The target was a HemK-related putative methylase from Nanosalinarum sp.

Target sequence: MVYRPREDSRLLKQAVTSLDLEDKKFLDMGTGTGYIAEAALEQGADVTAVDIDPEAVDRARDRLPSNADVIQSDLFTDVQNDFDVMAFNPPYLPESRGGSTATVSGRDGARVSQRFLGECTDHLEDDGVVVLVVSSRNGLATEGFETLCATDLWFERLKVVRVQDRF

Starting nanobody, numbered sequentially along the chain: EVQLVESGGGLVQPGGSLRLSCAASGSIDNIIAMAWYRQAPGKGRELVAGIIDDGSTRYADSVKGRFTISRDNAKNTLYLQMNSLRPEDTAVYYCAFDMYDRRESGRVRYWGQGTLVTVSS

Predicted starting complex, target first:
Amino acid sequence: MVYRPREDSRLLKQAVTSLDLEDKKFLDMGTGTGYIAEAALEQGADVTAVDIDPEAVDRARDRLPSNADVIQSDLFTDVQNDFDVMAFNPPYLPESRGGSTATVSGRDGARVSQRFLGECTDHLEDDGVVVLVVSSRNGLATEGFETLCATDLWFERLKVVRVQDRF
Amino acid sequence: EVQLVESGGGLVQPGGSLRLSCAASGSIDNIIAMAWYRQAPGKGRELVAGIIDDGSTRYADSVKGRFTISRDNAKNTLYLQMNSLRPEDTAVYYCAFDMYDRRESGRVRYWGQGTLVTVSS
């Protein structure tokens, strides 16, 4: 069995490592295995890594050095700090829970992204930067956002966008 | 984790047919897309046919009308029916599943080990 981190995580890492992260407060929302958080640490960031899944939190704590702050939270619910840079790779989930053969693509990911965007402003420092993975297969409105990098898969186009001030 | 095992390859004469199978086992999560790729000697790996979670399909121009991708309704097995085979179809054929892993918070792709198809007169 061979699996590899796929285009969304690699693309987000590409965008994140193009930023000036030295001594910045960095948030890795939805950290999973800590892949993005680790890259930000290597760039000198002060990293907070967040995931809703307690098993993901445990894995990230095992992977990341002790100076990374790893938190279990549903988005910002249990997050107290403010950040200079936020990165989010939203989940891809079917719209329907029932396992229908016509399972919808990433529509639930668009809802999570919209919630993230609504909540993140309360935790963003002045002149803070928010980057977000977006798929052509979900309905998130991104007009006016700056595209930092993109890649085409045979079934979707993935972008990392910098969120432009909406508030 | 996920394991993909291809079968059904072999030696066939031009004009013949083969049916490839890809059996998936393990922790099958949200499948985004499933596809067959092939790699001829000295060439890169190229998409042959794909099917997305909404059922839509895509084919390489070189196989359109001759190959048909399908899946078991239980979502654990992917098929490629290859008809009217030509010598240029000779390649190792690979199965790939693109999935979302909720615990890793990211997309993952799994590959099979490949099955050889040889079309020779």
């Amino acid at each position: 069995m061979v699996y590899r981190p796929r285009e969304d995580s690699r693309l987000l890492k590409q965008a994140v490592t193009s930023l000036d992260l030295e001594d910045k407060k960095f948030l890795d929302m939805g950290t999973g295995t800590g892949y993005i958080a680790e890259a930000a640490l290597e760039q000198g960031a002060d990293v907070t890594a967040v995931d809703i899944d307690p098993e993901a939190v445990d894995r990230a704590r095992d992977r990341l050095p002790s100076n990374a702050d790893v938190i279990q939270s549903d988005l910002f619910t249990d997050v107290q700090n403010d950040f200079d840079v936020m990165a989010f790779n939203p989940p891809y989930l079917p719209e329907s829970r029932g396992g229908s053969t016509a399972t919808v693509s990433g529509r639930d990911g668009a809802r999570v992204s919209q919630r993230f965007l609504g909540e993140c402003t309360d935790h963003l420092e002045d002149d803070g930067v928010v980057v977000l993975v977006v798929s052509s297969r979900n309905g998130l409105a991104t007009e006016g956002f700056e595209t930092l990098c993109a890649t085409d898969l045979w079934f979707e186009r993935l972008k990392v966008v910098r969120v432009q001030d909406r508030f | 984790e996920v394991q993909l095992v291809e079968s059904g390859g072999g030696l066939v004469q031009p004009g013949g047919s083969l049916r490839l199978s890809c059996a998936a086992s393990g922790s099958i999560d949200n499948i985004i897309a499933m596809a067959w790729y092939r790699q001829a000697p000295g060439k890169g790996r190229e998409l042959v046919a794909g099917i997305i979670d909404d059922g839509s399909t895509r084919y390489a121009d070189s196989v359109k009308g001759r190959f048909t991708i399908s899946r078991d309704n239980a979502k654990n097995t992917l098929y490629l029916q290859m008809n009217s085979l030509r010598p240029e179809d000779t390649a190792v054929y690979y199965c790939a599943f693109d999935m979302y892993d909720r615990r890793e918070s990211g997309r993952v792709r799994y590959w099979g080990q490949g099955t050889l198809v040889t079309v020779s007169s």

Structures and binding outcomes alike were computed rather than measured, with each verdict resting on a predicted interface.

## Variant 1

The binder received methionine in place of Ile52, leucine in place of Met99, glycine in place of Ser105 and tyrosine in place of Arg109. Ile52 had rested against target Trp154 and Phe155, while Arg109 shared a backbone hydrogen bond with target Arg4. Predicted binding was sharply reduced, and the starting design remained the parent. No reliable pose emerged to explain the loss.

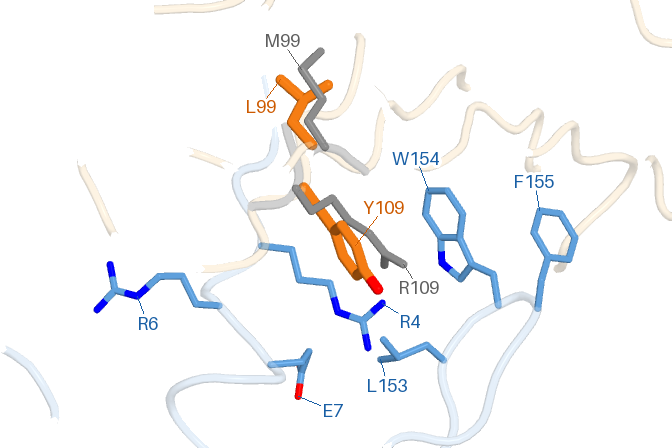
Tyrosine in place of Arg109 and leucine in place of Met99, with target Arg4 and Trp154 (old side chains gray, new orange, target blue). In every panel, a dashed line is a polar contact in that particular model; only those that persist from model to model count as bonds in the text.

## Variant 2

This variant had isoleucine in place of Asn30, serine in place of Asp54 and tyrosine in place of Asp98. Asn30 had touched target Pro94, and Asp98 target Phe155. The modelled interface improved, making this the parent. Ile30 added target Tyr92, and Tyr98 spread across target Leu153, Trp154 and Phe155. Either change may have helped by covering nonpolar surface more fully than a short polar side chain could.

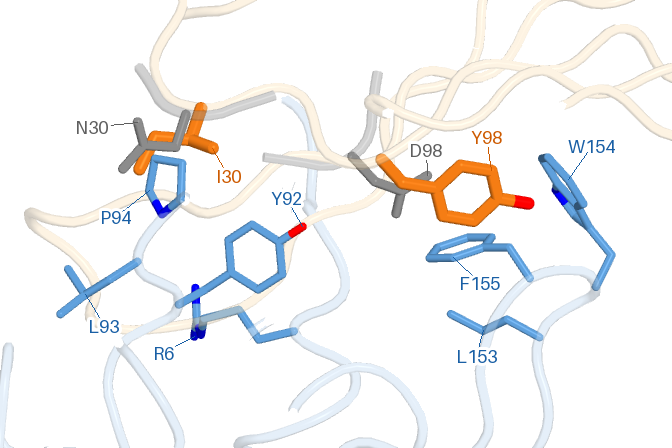
Tyrosine in place of Asp98 and isoleucine in place of Asn30, with target Tyr92, Pro94 and Phe155.

## Variant 3

Next came threonine in place of Ile52, serine in place of Gly106, tyrosine in place of Val108 and serine in place of Arg109. Gly106 had grazed target Asp8 and Ser9, Val108 touched target Arg4, and Arg109 formed a salt bridge with target Glu7. Predicted binding was improved, and the changes were kept. Ser106 hydrogen-bonded to target Asp8 and Ser9, Tyr108 lay against target Tyr3, Pro5 and Arg6, and Ser109 paired backbones with target Arg4. Together, these contacts probably outweighed the lost salt bridge.

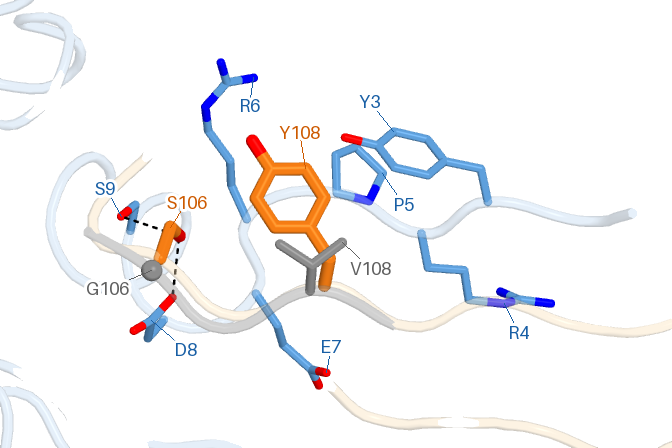
Tyrosine in place of Val108 and serine in place of Gly106, with target Tyr3 through Ser9.

## Variant 4

Histidine in place of Tyr100 accompanied lysine in place of Ser109. Tyr100 had lain against target Pro91 and Tyr92, while Ser109 bonded to target Arg4. The modelled interface deteriorated greatly. His100 kept both neighbours and added a hydrogen bond, but Lys109 found no lasting partner, and binder Arg107 lost its backbone bond to target Arg6. Looser backbone pairing may have contributed.

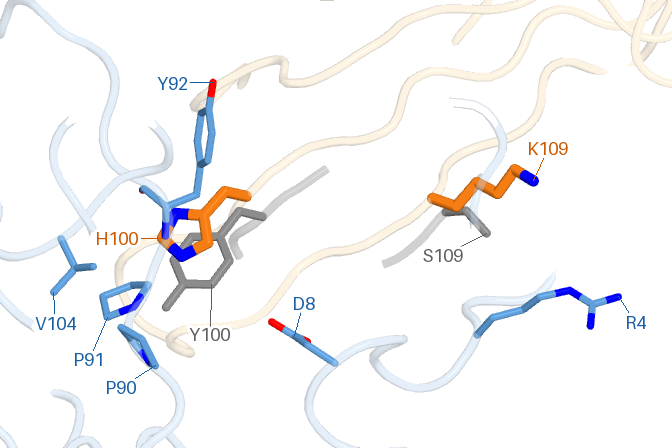
Histidine in place of Tyr100 and lysine in place of Ser109, with target Arg4, Pro91 and Tyr92.

## Variant 5

The changes were glycine in place of Ser105, whose backbone had bonded to target Asn89, and valine in place of Tyr108, which had covered target Tyr3, Pro5 and Arg6. Predicted binding was essentially unchanged, and the parent stood. Gly105 preserved the bond, while Val108 retained only target Tyr3. Neither original side chain appeared essential.

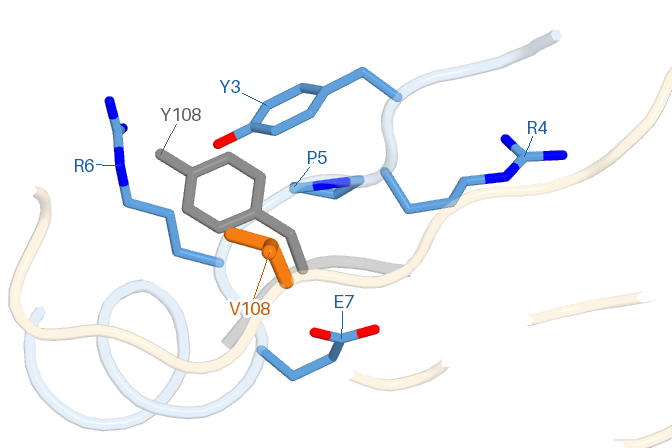
Valine in place of Tyr108, with target Tyr3, Pro5 and Arg6.

## Variant 6

The binder took isoleucine in place of Tyr100, lysine in place of Arg107 and tryptophan in place of Tyr108. Arg107 had formed salt bridges with target Asp8 and Glu156 and backbone bonds with target Arg6 and Glu7. This variant was far less likely to bind, by the model. The pose shifted, and Lys107 made none of those bonds. Lysine may be unable to span both acids as arginine's broad guanidinium group did, although that change was not isolated.

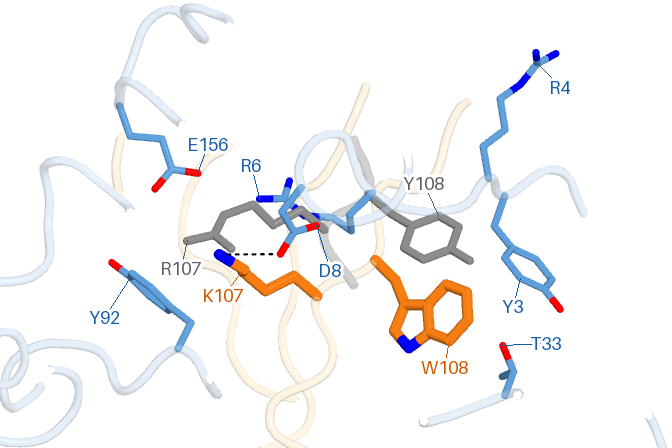
Lysine in place of Arg107 and tryptophan in place of Tyr108, with target Tyr3, Asp8 and Glu156.

## Variant 7

This variant combined alanine in place of Gly50, phenylalanine in place of Tyr100, glycine in place of Ser109 and methionine in place of Tyr110. Tyr110 had rested on target Met1 and Tyr3. Predicted binding was greatly reduced. Phe100 kept the ring's contacts and Gly109 paired backbones with target Tyr3, but Met110 only skimmed the target's N-terminus, and binder Ser106 lost its hydrogen bonds. No single cause could be assigned.

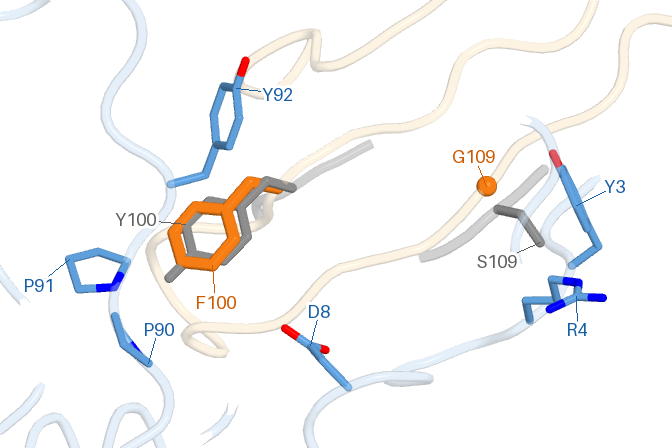
Phenylalanine in place of Tyr100 and glycine in place of Ser109, with target Tyr3, Pro91 and Tyr92.

## Variant 8

Leucine in place of Ile51 came with isoleucine in place of Tyr98, aspartate in place of Ser105 and lysine in place of Arg107. Tyr98 had covered target Leu153 through Phe155, and Arg107 had bridged target Asp8 and Glu156. The modelled interface deteriorated markedly. Ile98 covered less of that patch, Lys107 lost the bridge to Asp8, and Asp105 approached target Asp51. Thinner packing and repulsion between acids were plausible contributors.

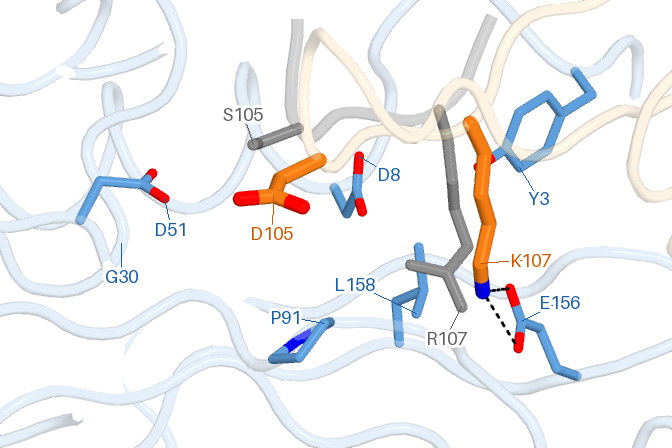
Lysine in place of Arg107 and aspartate in place of Ser105, with target Asp8, Asp51 and Glu156.

## Variant 9

The changes were isoleucine in place of Met34, which had brushed target Trp154, and isoleucine in place of Tyr100, which had met target Pro91 and Tyr92. Predicted binding was reduced. Ile34 remained peripheral, while Ile100 lost target Pro91. A branched chain probably fitted there less well than a flat ring, and new salt bridges elsewhere did not compensate.

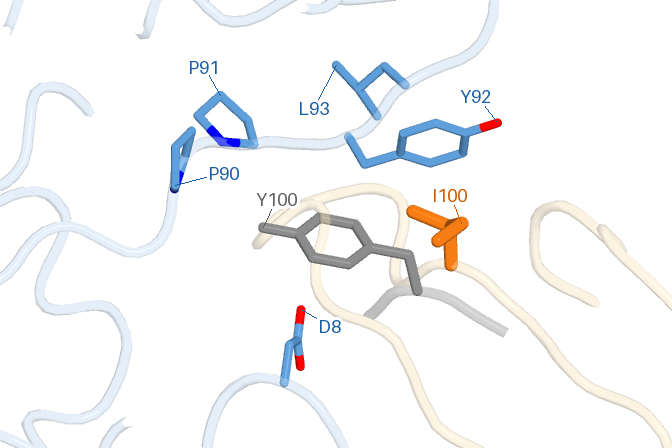
Isoleucine in place of Tyr100, with target Pro91 and Tyr92.

## Variant 10

Tyrosine in place of Gly55 accompanied glycine in place of Ser109. Gly55 had lacked a lasting partner, while Ser109 paired backbones with target Arg4. This variant was more likely to bind, by the model, and became the parent. Tyr55 made no stable contact, and Gly109 paired with target Tyr3. Binder Ala96 also reached Tyr3, and Tyr98 hydrogen-bonded to target Glu7, though some neighbouring contacts lapsed. Glycine's flexibility may have let the loop resettle, but it had not rescued variant 7, and an indirect effect of Tyr55 remained possible.

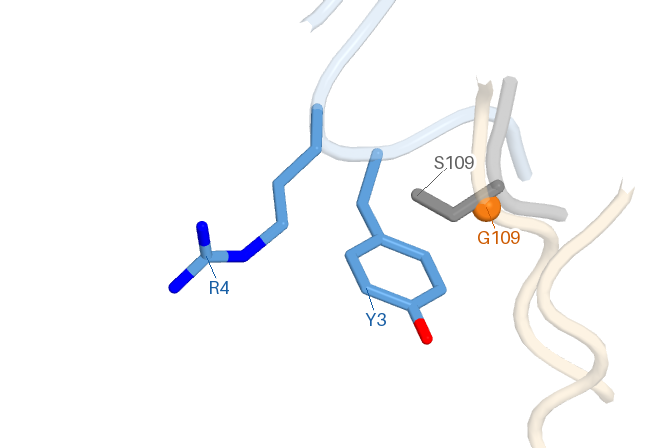
Glycine in place of Ser109, with target Tyr3 and Arg4.

## Variant 11

The binder received lysine in place of Met34, aspartate in place of Ser54, valine in place of Tyr108 and leucine in place of Gly109. Only Gly109 had made firm contact, with target Tyr3. Predicted binding was sharply reduced. Asp54 gained a salt bridge with target Arg137, but Leu109 lost the backbone bond, and Tyr98 let go of target Glu7. Bulk at binder position 109 may have disturbed the loop, while Lys34 put charge at a normally buried position.

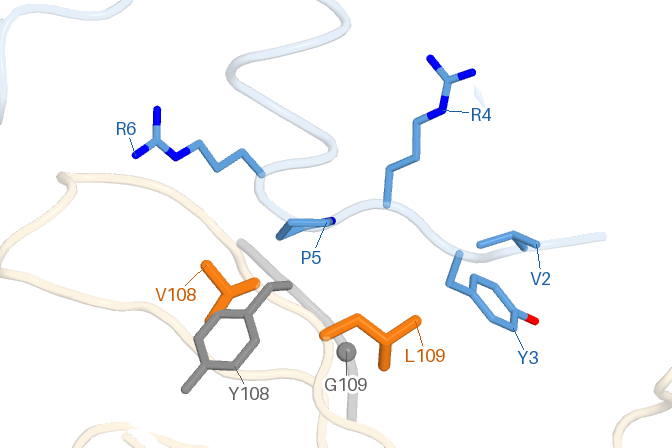
Leucine in place of Gly109 and valine in place of Tyr108, with target Val2 through Arg6.

## Variant 12

This variant had aspartate in place of Ser105, lysine in place of Ser106, isoleucine in place of Tyr108 and methionine in place of Gly109. Ser106 had leaned on target Arg6, while Gly109 bonded to target Tyr3. The modelled interface deteriorated greatly. Lys106 set a positive charge beside Arg6, which lost its salt bridge to binder Glu104, and Met109 lacked the backbone bond. Repulsion and crowding probably combined.

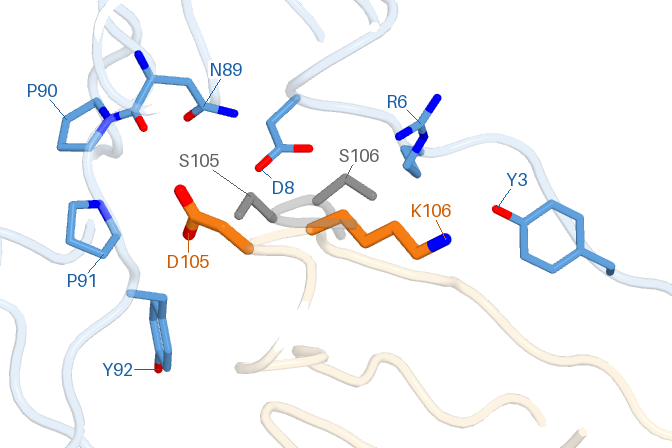
Aspartate in place of Ser105 and lysine in place of Ser106, with target Arg6 and Pro91.

## Variant 13

Methionine in place of Ile51 came with leucine in place of Tyr108. The old residues had only grazed target Trp154 and the target's N-terminal segment, respectively. This variant was less likely to bind, by the model. Met51 stayed marginal and Leu108 settled against target Pro5 and Arg6, so the contacts did not explain the decline.

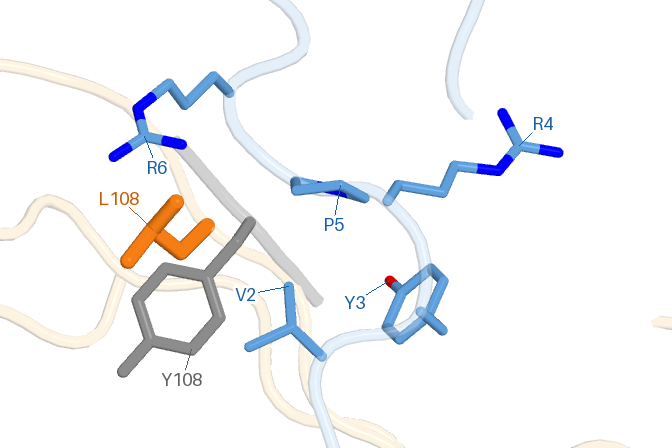
Leucine in place of Tyr108, with target Pro5 and Arg6.

## Variant 14

The changes were isoleucine in place of Ala33, aspartate in place of both Tyr98 and Tyr100, and serine in place of Gly109. Ala33 had sat against target Trp154 and Phe155, and the tyrosines' partners included target Leu153, Phe155, Pro91 and Tyr92. Predicted binding was greatly reduced. The model found no dependable pose, possibly because burying acids against nonpolar surface is costly.

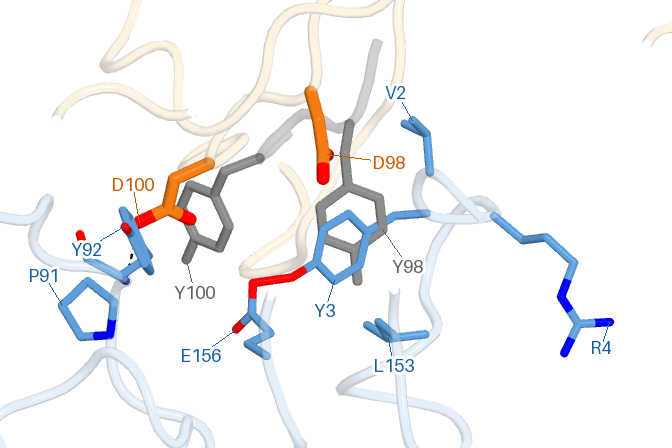
Aspartate in place of Tyr98 and Tyr100, with target Pro91, Tyr92 and Leu153.

## Variant 15

The binder took aspartate in place of Ile32, lysine in place of Ile51, isoleucine in place of Arg107 and leucine in place of Gly109. Ile32 had touched target Tyr92 and Phe155, while Arg107 held target Asp8 and Glu156. This variant was far less likely to bind, by the model. Its placement was uncertain, but removing both a hydrophobic contact and a charged anchor was a plausible cause.

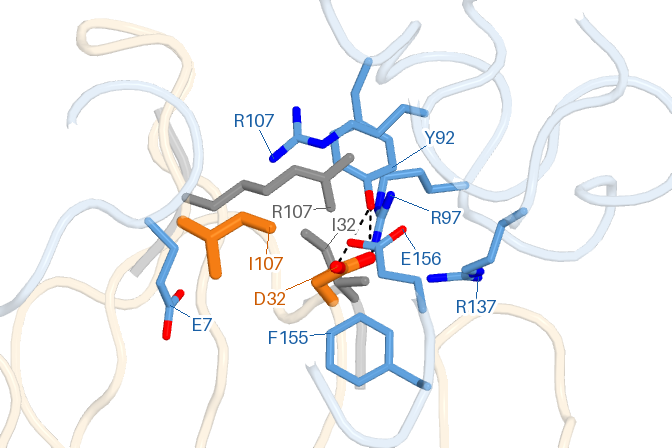
Isoleucine in place of Arg107 and aspartate in place of Ile32, with target Tyr92, Phe155 and Glu156.

## What the predictions favored

Variant 10, which also carried the changes of variants 2 and 3, was best overall, with a confidently modelled interface and much better predicted binding than the starting nanobody.

Its sequence: EVQLVESGGGLVQPGGSLRLSCAASGSIDIIIAMAWYRQAPGKGRELVAGITDSYSTRYADSVKGRFTISRDNAKNTLYLQMNSLRPEDTAVYYCAFYMYDRRESSRYGYWGQGTLVTVSS

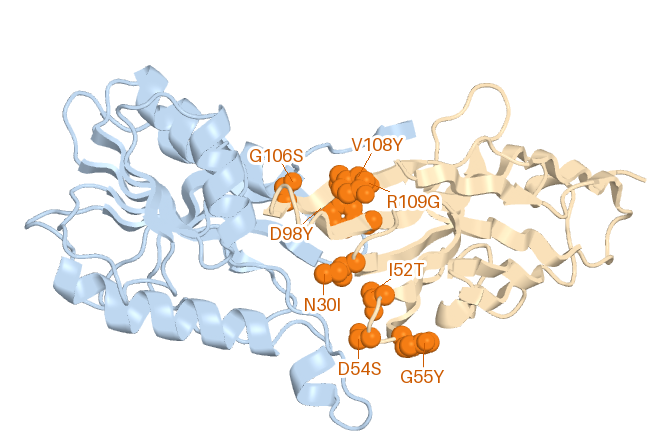
The whole final complex, target pale blue and binder pale orange, with side chains that differ from the start as orange spheres.

The predictions favored nonpolar cover for the target's exposed rings. Binder Ile30, Ile32 and an aromatic Tyr100 served the patch around target Tyr92. Small Ala33, Ala35 and Thr52, together with Leu47, Arg58 and an aromatic Tyr98, covered target Leu153 through Phe155. Charged partners complemented this packing, with binder Asp53 meeting target Arg137 and binder Arg107 bridging target Asp8 and Glu156. The binder's CDR3 loop paired backbones with the target's N-terminal segment, and the best designs had a small residue, serine or glycine, at position 109.

Because changes always came in groups, the features to avoid were inferences: replacing binder Arg107 or Tyr100, restoring bulk at position 109, setting acids against the nonpolar patches, and placing like charges beside target Arg6 or Asp51.